The target is a carbon-phosphorus lyase complex subunit from Grimontia hollisae.

Target sequence: MSNITAGFDSPVHDAQQVFRKLMEAMSRPGKCVSLDHSTQFGTASSAATQVLLTLADNTTRLWLSRLFSADEALIENVRFHCASPVVAKKSQSAFALIKGDEPESLEGFSFGDEIYPDRSTTLILEVGGFDGGVALSFTGPGIKAPESLFVKGLNSSLLASLMAHRGAFPQGVDILLTAGNDVVAIPRSTELTLMSEEAACM

Starting nanobody sequence: EVQLVESGGGLVQTGDSLRLSCAASGSDLSNMMFAWFRQAPGKQRELVARVFVLGGPVYADFAKVRFTISRDTAKQTVYLQMSSLRPEDTAVYYCAVFSASGDYWGQGTQVTVSS

A model of the two together, with the target as the first chain:
Amino acid sequence: MSNITAGFDSPVHDAQQVFRKLMEAMSRPGKCVSLDHSTQFGTASSAATQVLLTLADNTTRLWLSRLFSADEALIENVRFHCASPVVAKKSQSAFALIKGDEPESLEGFSFGDEIYPDRSTTLILEVGGFDGGVALSFTGPGIKAPESLFVKGLNSSLLASLMAHRGAFPQGVDILLTAGNDVVAIPRSTELTLMSEEAACM
Amino acid sequence: EVQLVESGGGLVQTGDSLRLSCAASGSDLSNMMFAWFRQAPGKQRELVARVFVLGGPVYADFAKVRFTISRDTAKQTVYLQMSSLRPEDTAVYYCAVFSASGDYWGQGTQVTVSS
């Protein structure tokens, strides 16, 4: 029954290393950043696993999309290693782990408010990879020239929700795209534009 | 380069409240983690609370009921609101900022809680 996977080899050191990588990703939206550890909870990628190991604890509630909510190994390992409570309501979550090929929406997550904008949900959006699929252009603070990225395995409903999602700054949600060992950040201040595949390759 | 200046420490009585402030200066601080640590005499420095843009605030067990970390982005200032203070909260409290390129620490502010 119990499928407890090893967490970080050196929990304090490894979490600090991953944390620095996440700060880099947030400062360079659209850039692919590789996380260096190989641990994996259930069907979540190693990148998503490392994000949770680094950032989640017993004070941060986790919401799971349908496929992840059925993943017993994922849930057991999150509870064992992070002690993060799994919650049923999007609005109660500090983190959401979402399978990108599900027909899901950003509706219902906490966007923070003008006084406490950091009370927003952080979305961890598991995608199929960055070597094909839809082409997205990233612009905004921290981006010197438009950055482009291919994203595989993104359900059309969820993509539409991502494209429509803009809060009035400082409100909004921050998104981490994860696949394999890689993470790409979409901070709430970053604009996304859907590109033709031909334009992205130029 | 980030510079951190703590203020708000002092001598208080058991049960009192106190608000510590940490004014940060330097370049873009929006994607950095802010934290409060404390160090009692003869003990190791321990985390009190941290806040990062991802995932909201995180607290040590002793702090999560009585202390609140908050951030005023317009003033680039981080606060630690401490309530129901106890003698065991007596320590030097340090503000810290962690970034992709390095860690920055304030000089510390003394909090002393008398019985």

None of these binders has been made or assayed; all structures and binding effects are computed predictions.

The first candidate is M33->L/G102->D. Binder M33, in CDR1, rests against target F19, while G102, in CDR3, grazes target R20. The pair is predicted to stabilize the complex and becomes the running best. L33 and D102 keep those contacts, and elsewhere binder R50 now meets F19 and binder K64 hydrogen-bonds to target N58. Leucine may help its neighbors settle around the F19 ring, but the two mutations cannot be credited separately.

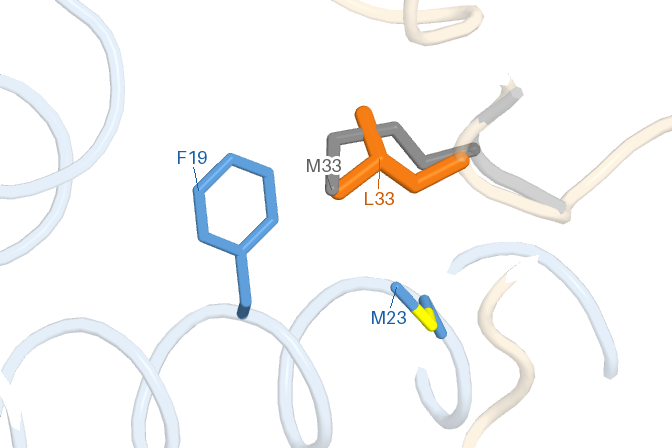
M33->L with target F19 and M23; in close-ups the old side chain is gray, the new one orange and target residues blue. Dashes in these pictures mark polar contacts in a single prediction; the description keeps to bonds found in a majority of the models.

L33->D/A100->Y alters the CDR1 contact with target F19 and a CDR3 residue whose backbone hydrogen-bonds to target R20. Where these mutations are made, predicted affinity falls sharply. No reliable pose emerges, so the new contacts are unknown, but a carboxylate buried against F19 would probably be costly.

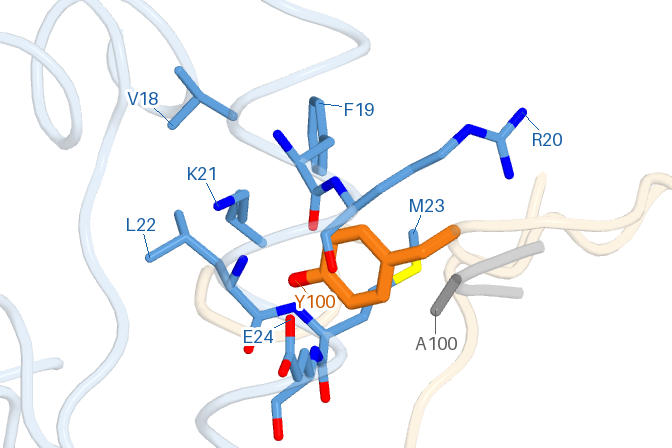
A100->Y, overlaid on the earlier pose, with target V18 through E24.

In P57->L/S99->I/D103->W, CDR2 residue P57 lightly touches target T59 and T60. In CDR3, the S99 backbone hydrogen-bonds to target R20 and D103 forms a salt bridge with it. Bearing these substitutions, the binder is expected to bind far less strongly. Its placement is uncertain; one possible cause is that tryptophan cannot supply the charge that pairs with R20.

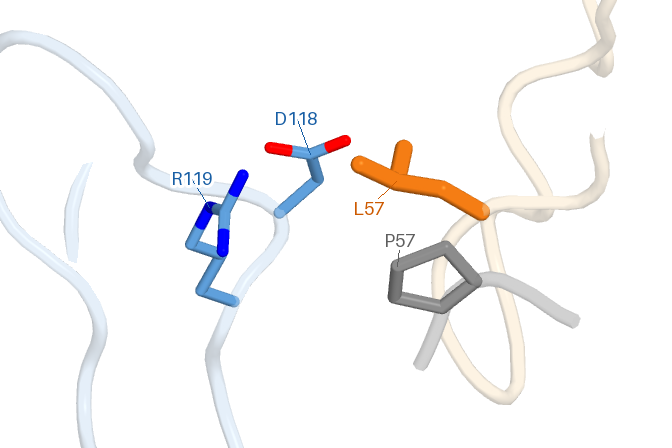
P57->L with target D118 and R119.

R50->H/L54->H changes two CDR2 residues: R50 lies against target F19, and L54 sits in a pocket formed by target M26, L55, T122, D174 and L176. The computed outcome is a greatly destabilized complex. There is no dependable pose, though polar histidine plausibly suits this largely aliphatic pocket less well than leucine.

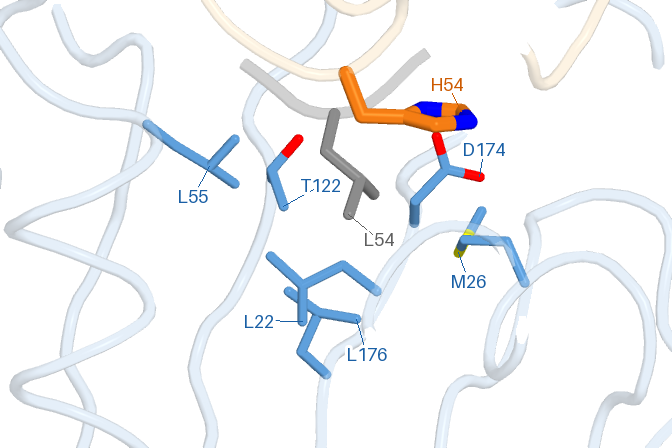
L54->H with target L22, M26, L55, T122, D174 and L176.

V51->N/L54->N/D103->E combines mutations at CDR2 residue V51, which skims target D118, at the pocket leucine, and at the partner of target R20. With these changes, modelled affinity drops steeply. The binder cannot be placed with confidence. Glutamate retains the negative charge, so suspicion falls on the two polar amides replacing hydrophobic side chains, although its extra length could also matter.

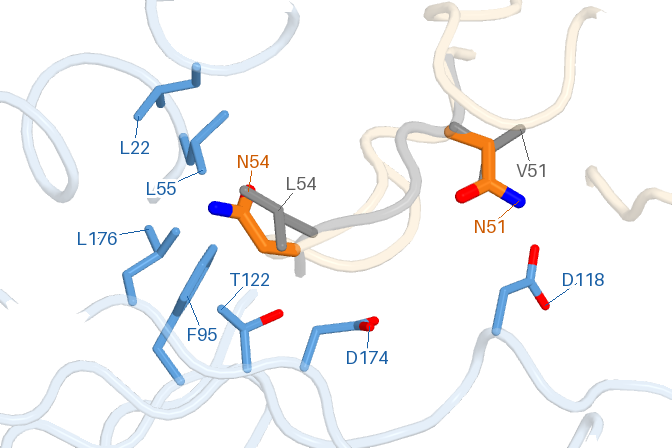
L54->N and V51->N, overlaid on the earlier pose, with target L55, F95, D118, T122 and L176.

R50->F/L54->F puts phenylalanine at the CDR2 positions that contact target F19 and the pocket around target L55. The resulting binder is predicted to bind much more weakly. No convincing pose is found. Hydrophobicity alone may not suffice in a pocket that fits a branched side chain, or the loss of R50 may be responsible.

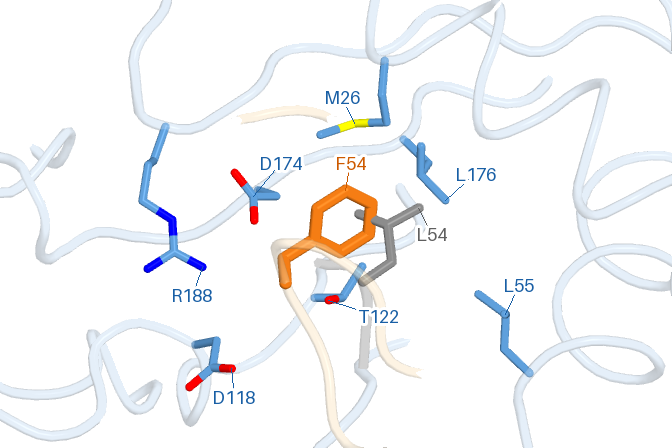
L54->F with target M26, L55, T122, D174 and L176.

L54->T/S99->H replaces the pocket leucine and the CDR3 serine whose backbone bonds to target R20. In the prediction, this severely destabilizes the complex. The contacts are unresolved, but threonine is shorter and more polar than leucine and would likely leave the pocket partly empty.

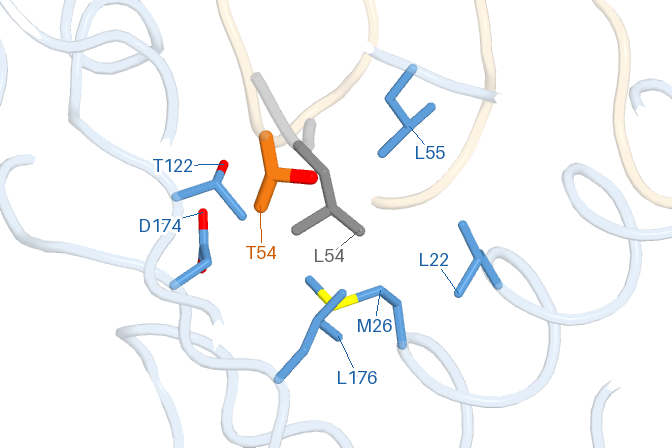
L54->T, overlaid on the earlier pose, with target M26, L55, T122 and L176.

In G56->S/P57->H/A100->E, CDR2 residues G56 and P57 brush the target around T60, and the A100 backbone bonds to target R20. Where all three are changed, expected affinity is far lower. No trustworthy pose results. Losing glycine and proline may reshape the loop that presents binder L54, and the new glutamate may be repelled by target E24.

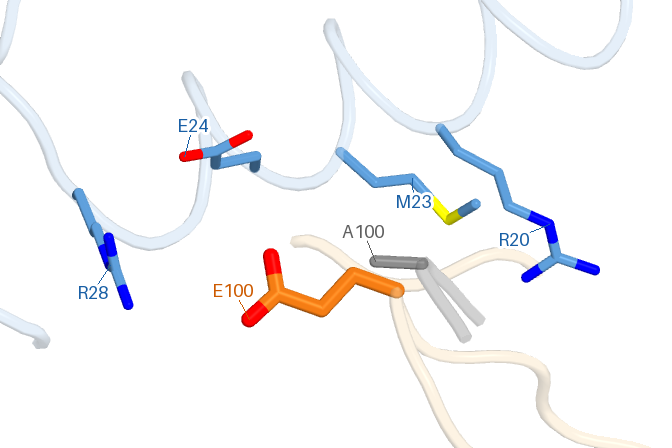
A100->E with target R20, M23, E24 and R28.

R50->H/G55->P/S99->F affects the R50 contact with target F19 and two residues that hydrogen-bond through their backbones, G55 in CDR2 to target T122 and S99 to target R20. So substituted, the binder is computed to bind far less tightly. Its orientation is undetermined. Proline has no amide hydrogen and restricts the backbone, which could disrupt the bond to T122, although the other mutations may contribute.

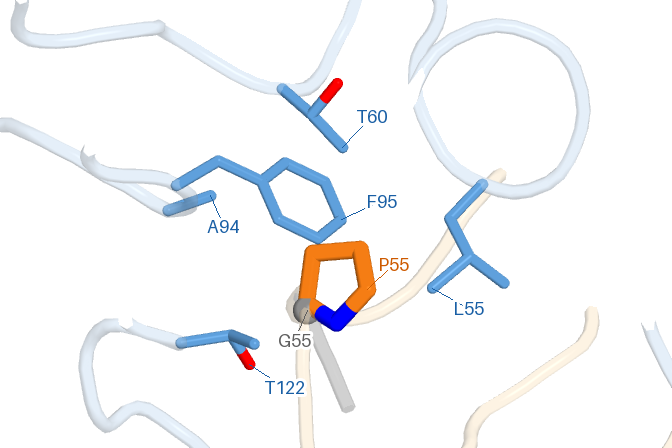
G55->P, overlaid on the earlier pose, with target L55, T60, A94, F95 and T122.

L33->P/R50->D/L54->F changes two binder residues touching target F19, together with the pocket leucine. The predicted outcome is a large loss of complex stability. Without a credible pose the cause stays open, but the candidate probably disturbs both the F19 patch and the pocket.

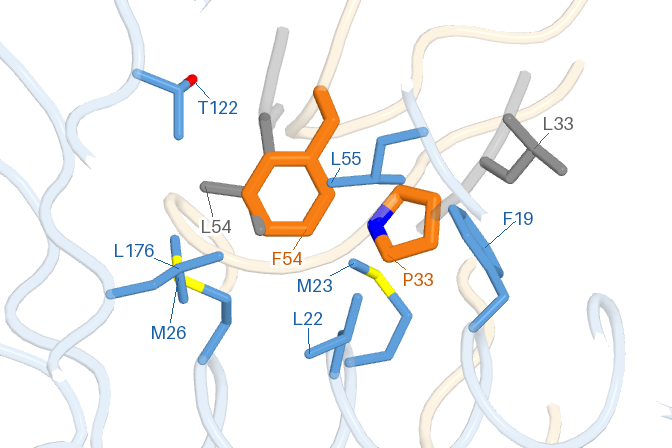
L54->F and L33->P with target F19, M23, M26, L55 and L176.

N31->L/V58->L replaces CDR1 residue N31, which lies against target M26 and hydrogen-bonds to its backbone and to target S27, and CDR2 residue V58, which contacts target D57. Where these mutations are made, predicted affinity declines. L31 touches M26 and S27 without hydrogen bonds, and L58 still meets D57. Leucine at position 31 may give up polar interactions without adding enough packing in return.

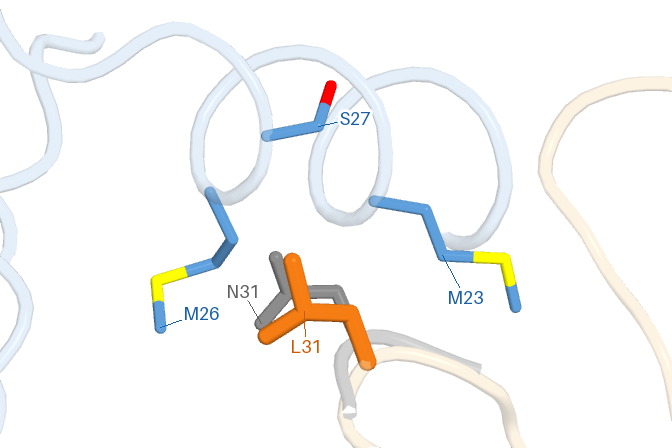
N31->L with target M23, M26 and S27.

V53->H/L54->K/A100->E alters CDR2 residue V53, which leans on target M26, along with the pocket leucine and the alanine bonded to target R20. Carrying these substitutions, the binder is modelled as binding much less strongly. It adopts no well-defined pose. Burying a lysine charge among the pocket's hydrophobic residues is a likely penalty, even with target D174 nearby.

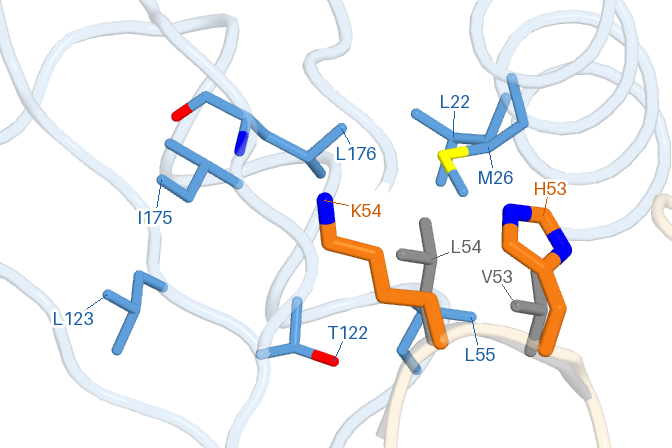
L54->K and V53->H, overlaid on the earlier pose, with target L22, M26, L55, T122 and L176.

N31->M/S99->Q exchanges the asparagine bonded to target M26 and S27 and the serine bonded to target R20. The pair is predicted to destabilize the complex. M31 contacts target M26 and P187 but makes no hydrogen bonds, whereas Q99 keeps the backbone bond to R20. This suggests that the cost arises at position 31, though neither mutation is tried alone.

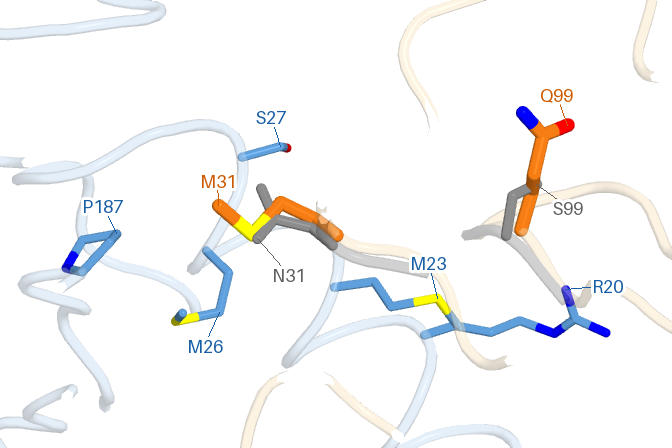
N31->M and S99->Q with target R20, M23, M26, S27 and P187.

N31->Y/F52->W/A100->W changes the same asparagine, the alanine bonded to target R20, and CDR2 residue F52, which nestles among target F19, L22, M23 and L55. With these mutations, computed affinity climbs, and the candidate becomes the running best. Y31 contacts target M26 and P187, W52 keeps the phenylalanine's partners and adds M26, and W100 lies across target M23, E24 and R28.

The pose also shifts, separating binder V53 from target M26 and binder V58 from target D57, and breaking the bond from binder G55 to target T122. Broader aromatic coverage of the target helix appears to outweigh these losses and the missing N31 hydrogen bonds, but the share of each ring is unknown.

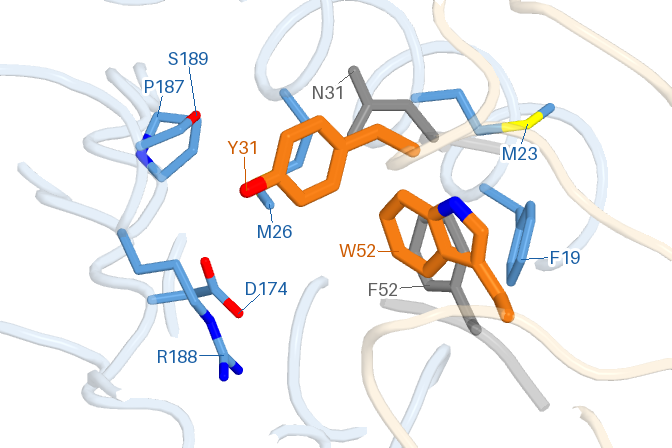
F52->W and N31->Y with target F19, M23, M26, D174 and P187.

L54->Q/D103->I is made on this new background, where L54 still fills the pocket and D103 still pairs with target R20. Bearing both substitutions, the binder is expected to bind far more weakly. No reliable pose is obtained. A polar amide in the pocket and the removal of the salt-bridging charge are both plausible causes.

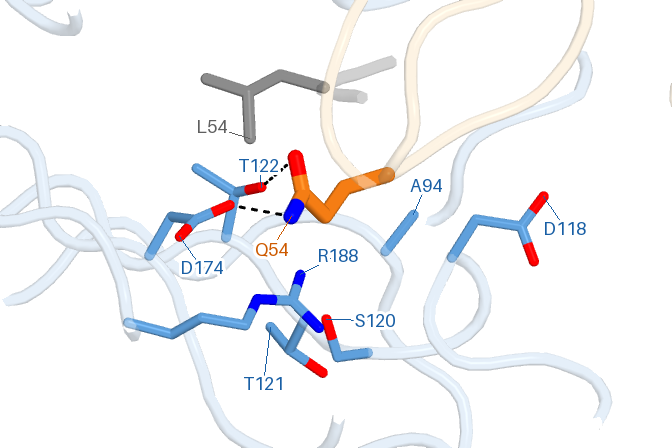
L54->Q with target A94, D118, T122, D174 and R188.

Y31->K/S99->R replaces the tyrosine on target M26 and P187 and the serine bonded to target R20. The modelled outcome is a strongly destabilized complex. Yet K31 keeps both partners and adds a hydrogen bond to the M26 backbone, and R99 retains the bond to R20, so the contacts do not explain the loss. Added positive charge near target arginines such as R20 may be unfavorable.

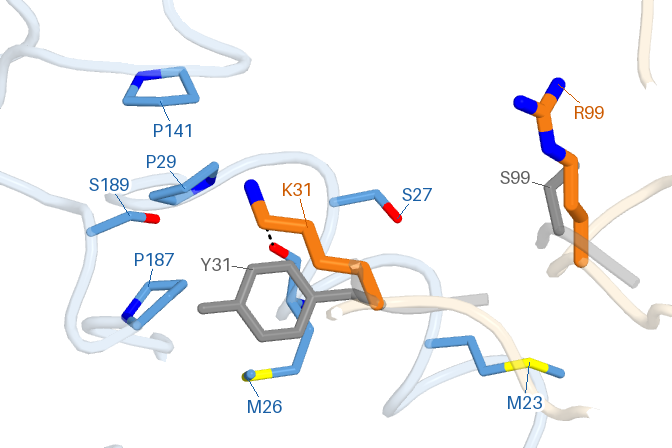
Y31->K and S99->R with target M23, M26, S27 and P187.

V53->Y/V58->T changes two CDR2 valines: V53 now only grazes target M26 and D174, and V58 has no persistent contact. Where these mutations are made, predicted affinity climbs steeply, and the candidate becomes the running best. Y53 packs against M26 and D174 and hydrogen-bonds to target D174 and R188, while T58 just reaches target T54.

Elsewhere, binder L33 gains target M23, framework residue L47 meets target V12, and binder R50 hydrogen-bonds to target Q16, while binder Y31 loses target P187 and binder L54 loses target L176. Tyrosine seems well matched to this site, offering a ring to the methionine and a hydroxyl to the charged pair, although its effect is not separated from that of T58.

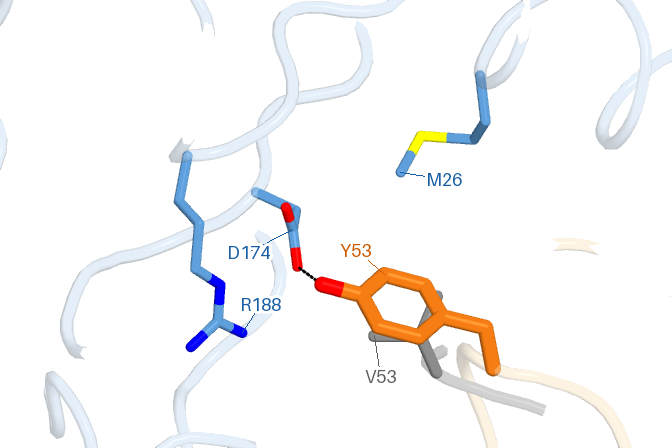
V53->Y with target M26, D174 and R188.

The best design overall carries N31->Y/M33->L/F52->W/V53->Y/V58->T/A100->W/G102->D. Its interface is modelled with confidence, and it is predicted to bind far more strongly than the starting nanobody.

Final sequence: EVQLVESGGGLVQTGDSLRLSCAASGSDLSYMLFAWFRQAPGKQRELVARVWYLGGPTYADFAKVRFTISRDTAKQTVYLQMSSLRPEDTAVYYCAVFSWSDDYWGQGTQVTVSS

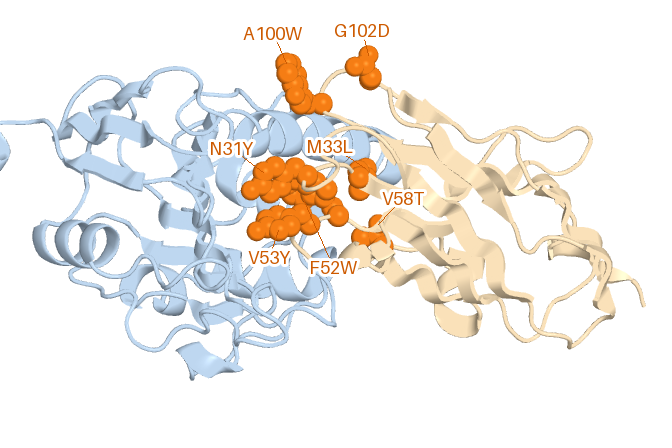
The final complex, with the target pale blue, the binder pale orange and side chains that differ from the start as orange spheres.

The predictions favor a binder that covers target F19, M23 and M26 with hydrophobic and aromatic side chains: leucine at 33, tryptophan at 52 and 100, and tyrosine at 31 and 53. They also favor keeping leucine at 54 in the pocket beside target L55. Every candidate that replaces it fares far worse, although each carries other mutations too. Around this core, the favored polar contacts link binder Y53 to target D174 and R188, binder R50 to target Q16 and the V12 backbone, and binder D103 and the S99 backbone to target R20.

On the evidence of combined mutations, the predictions disfavor polar, charged or bulkier residues at binder position 54, aspartate or proline at 33, and leucine, methionine or lysine at 31. They likewise argue against replacing binder R50, S99 or D103, or the glycines and proline at positions 55 to 57 that probably shape CDR2.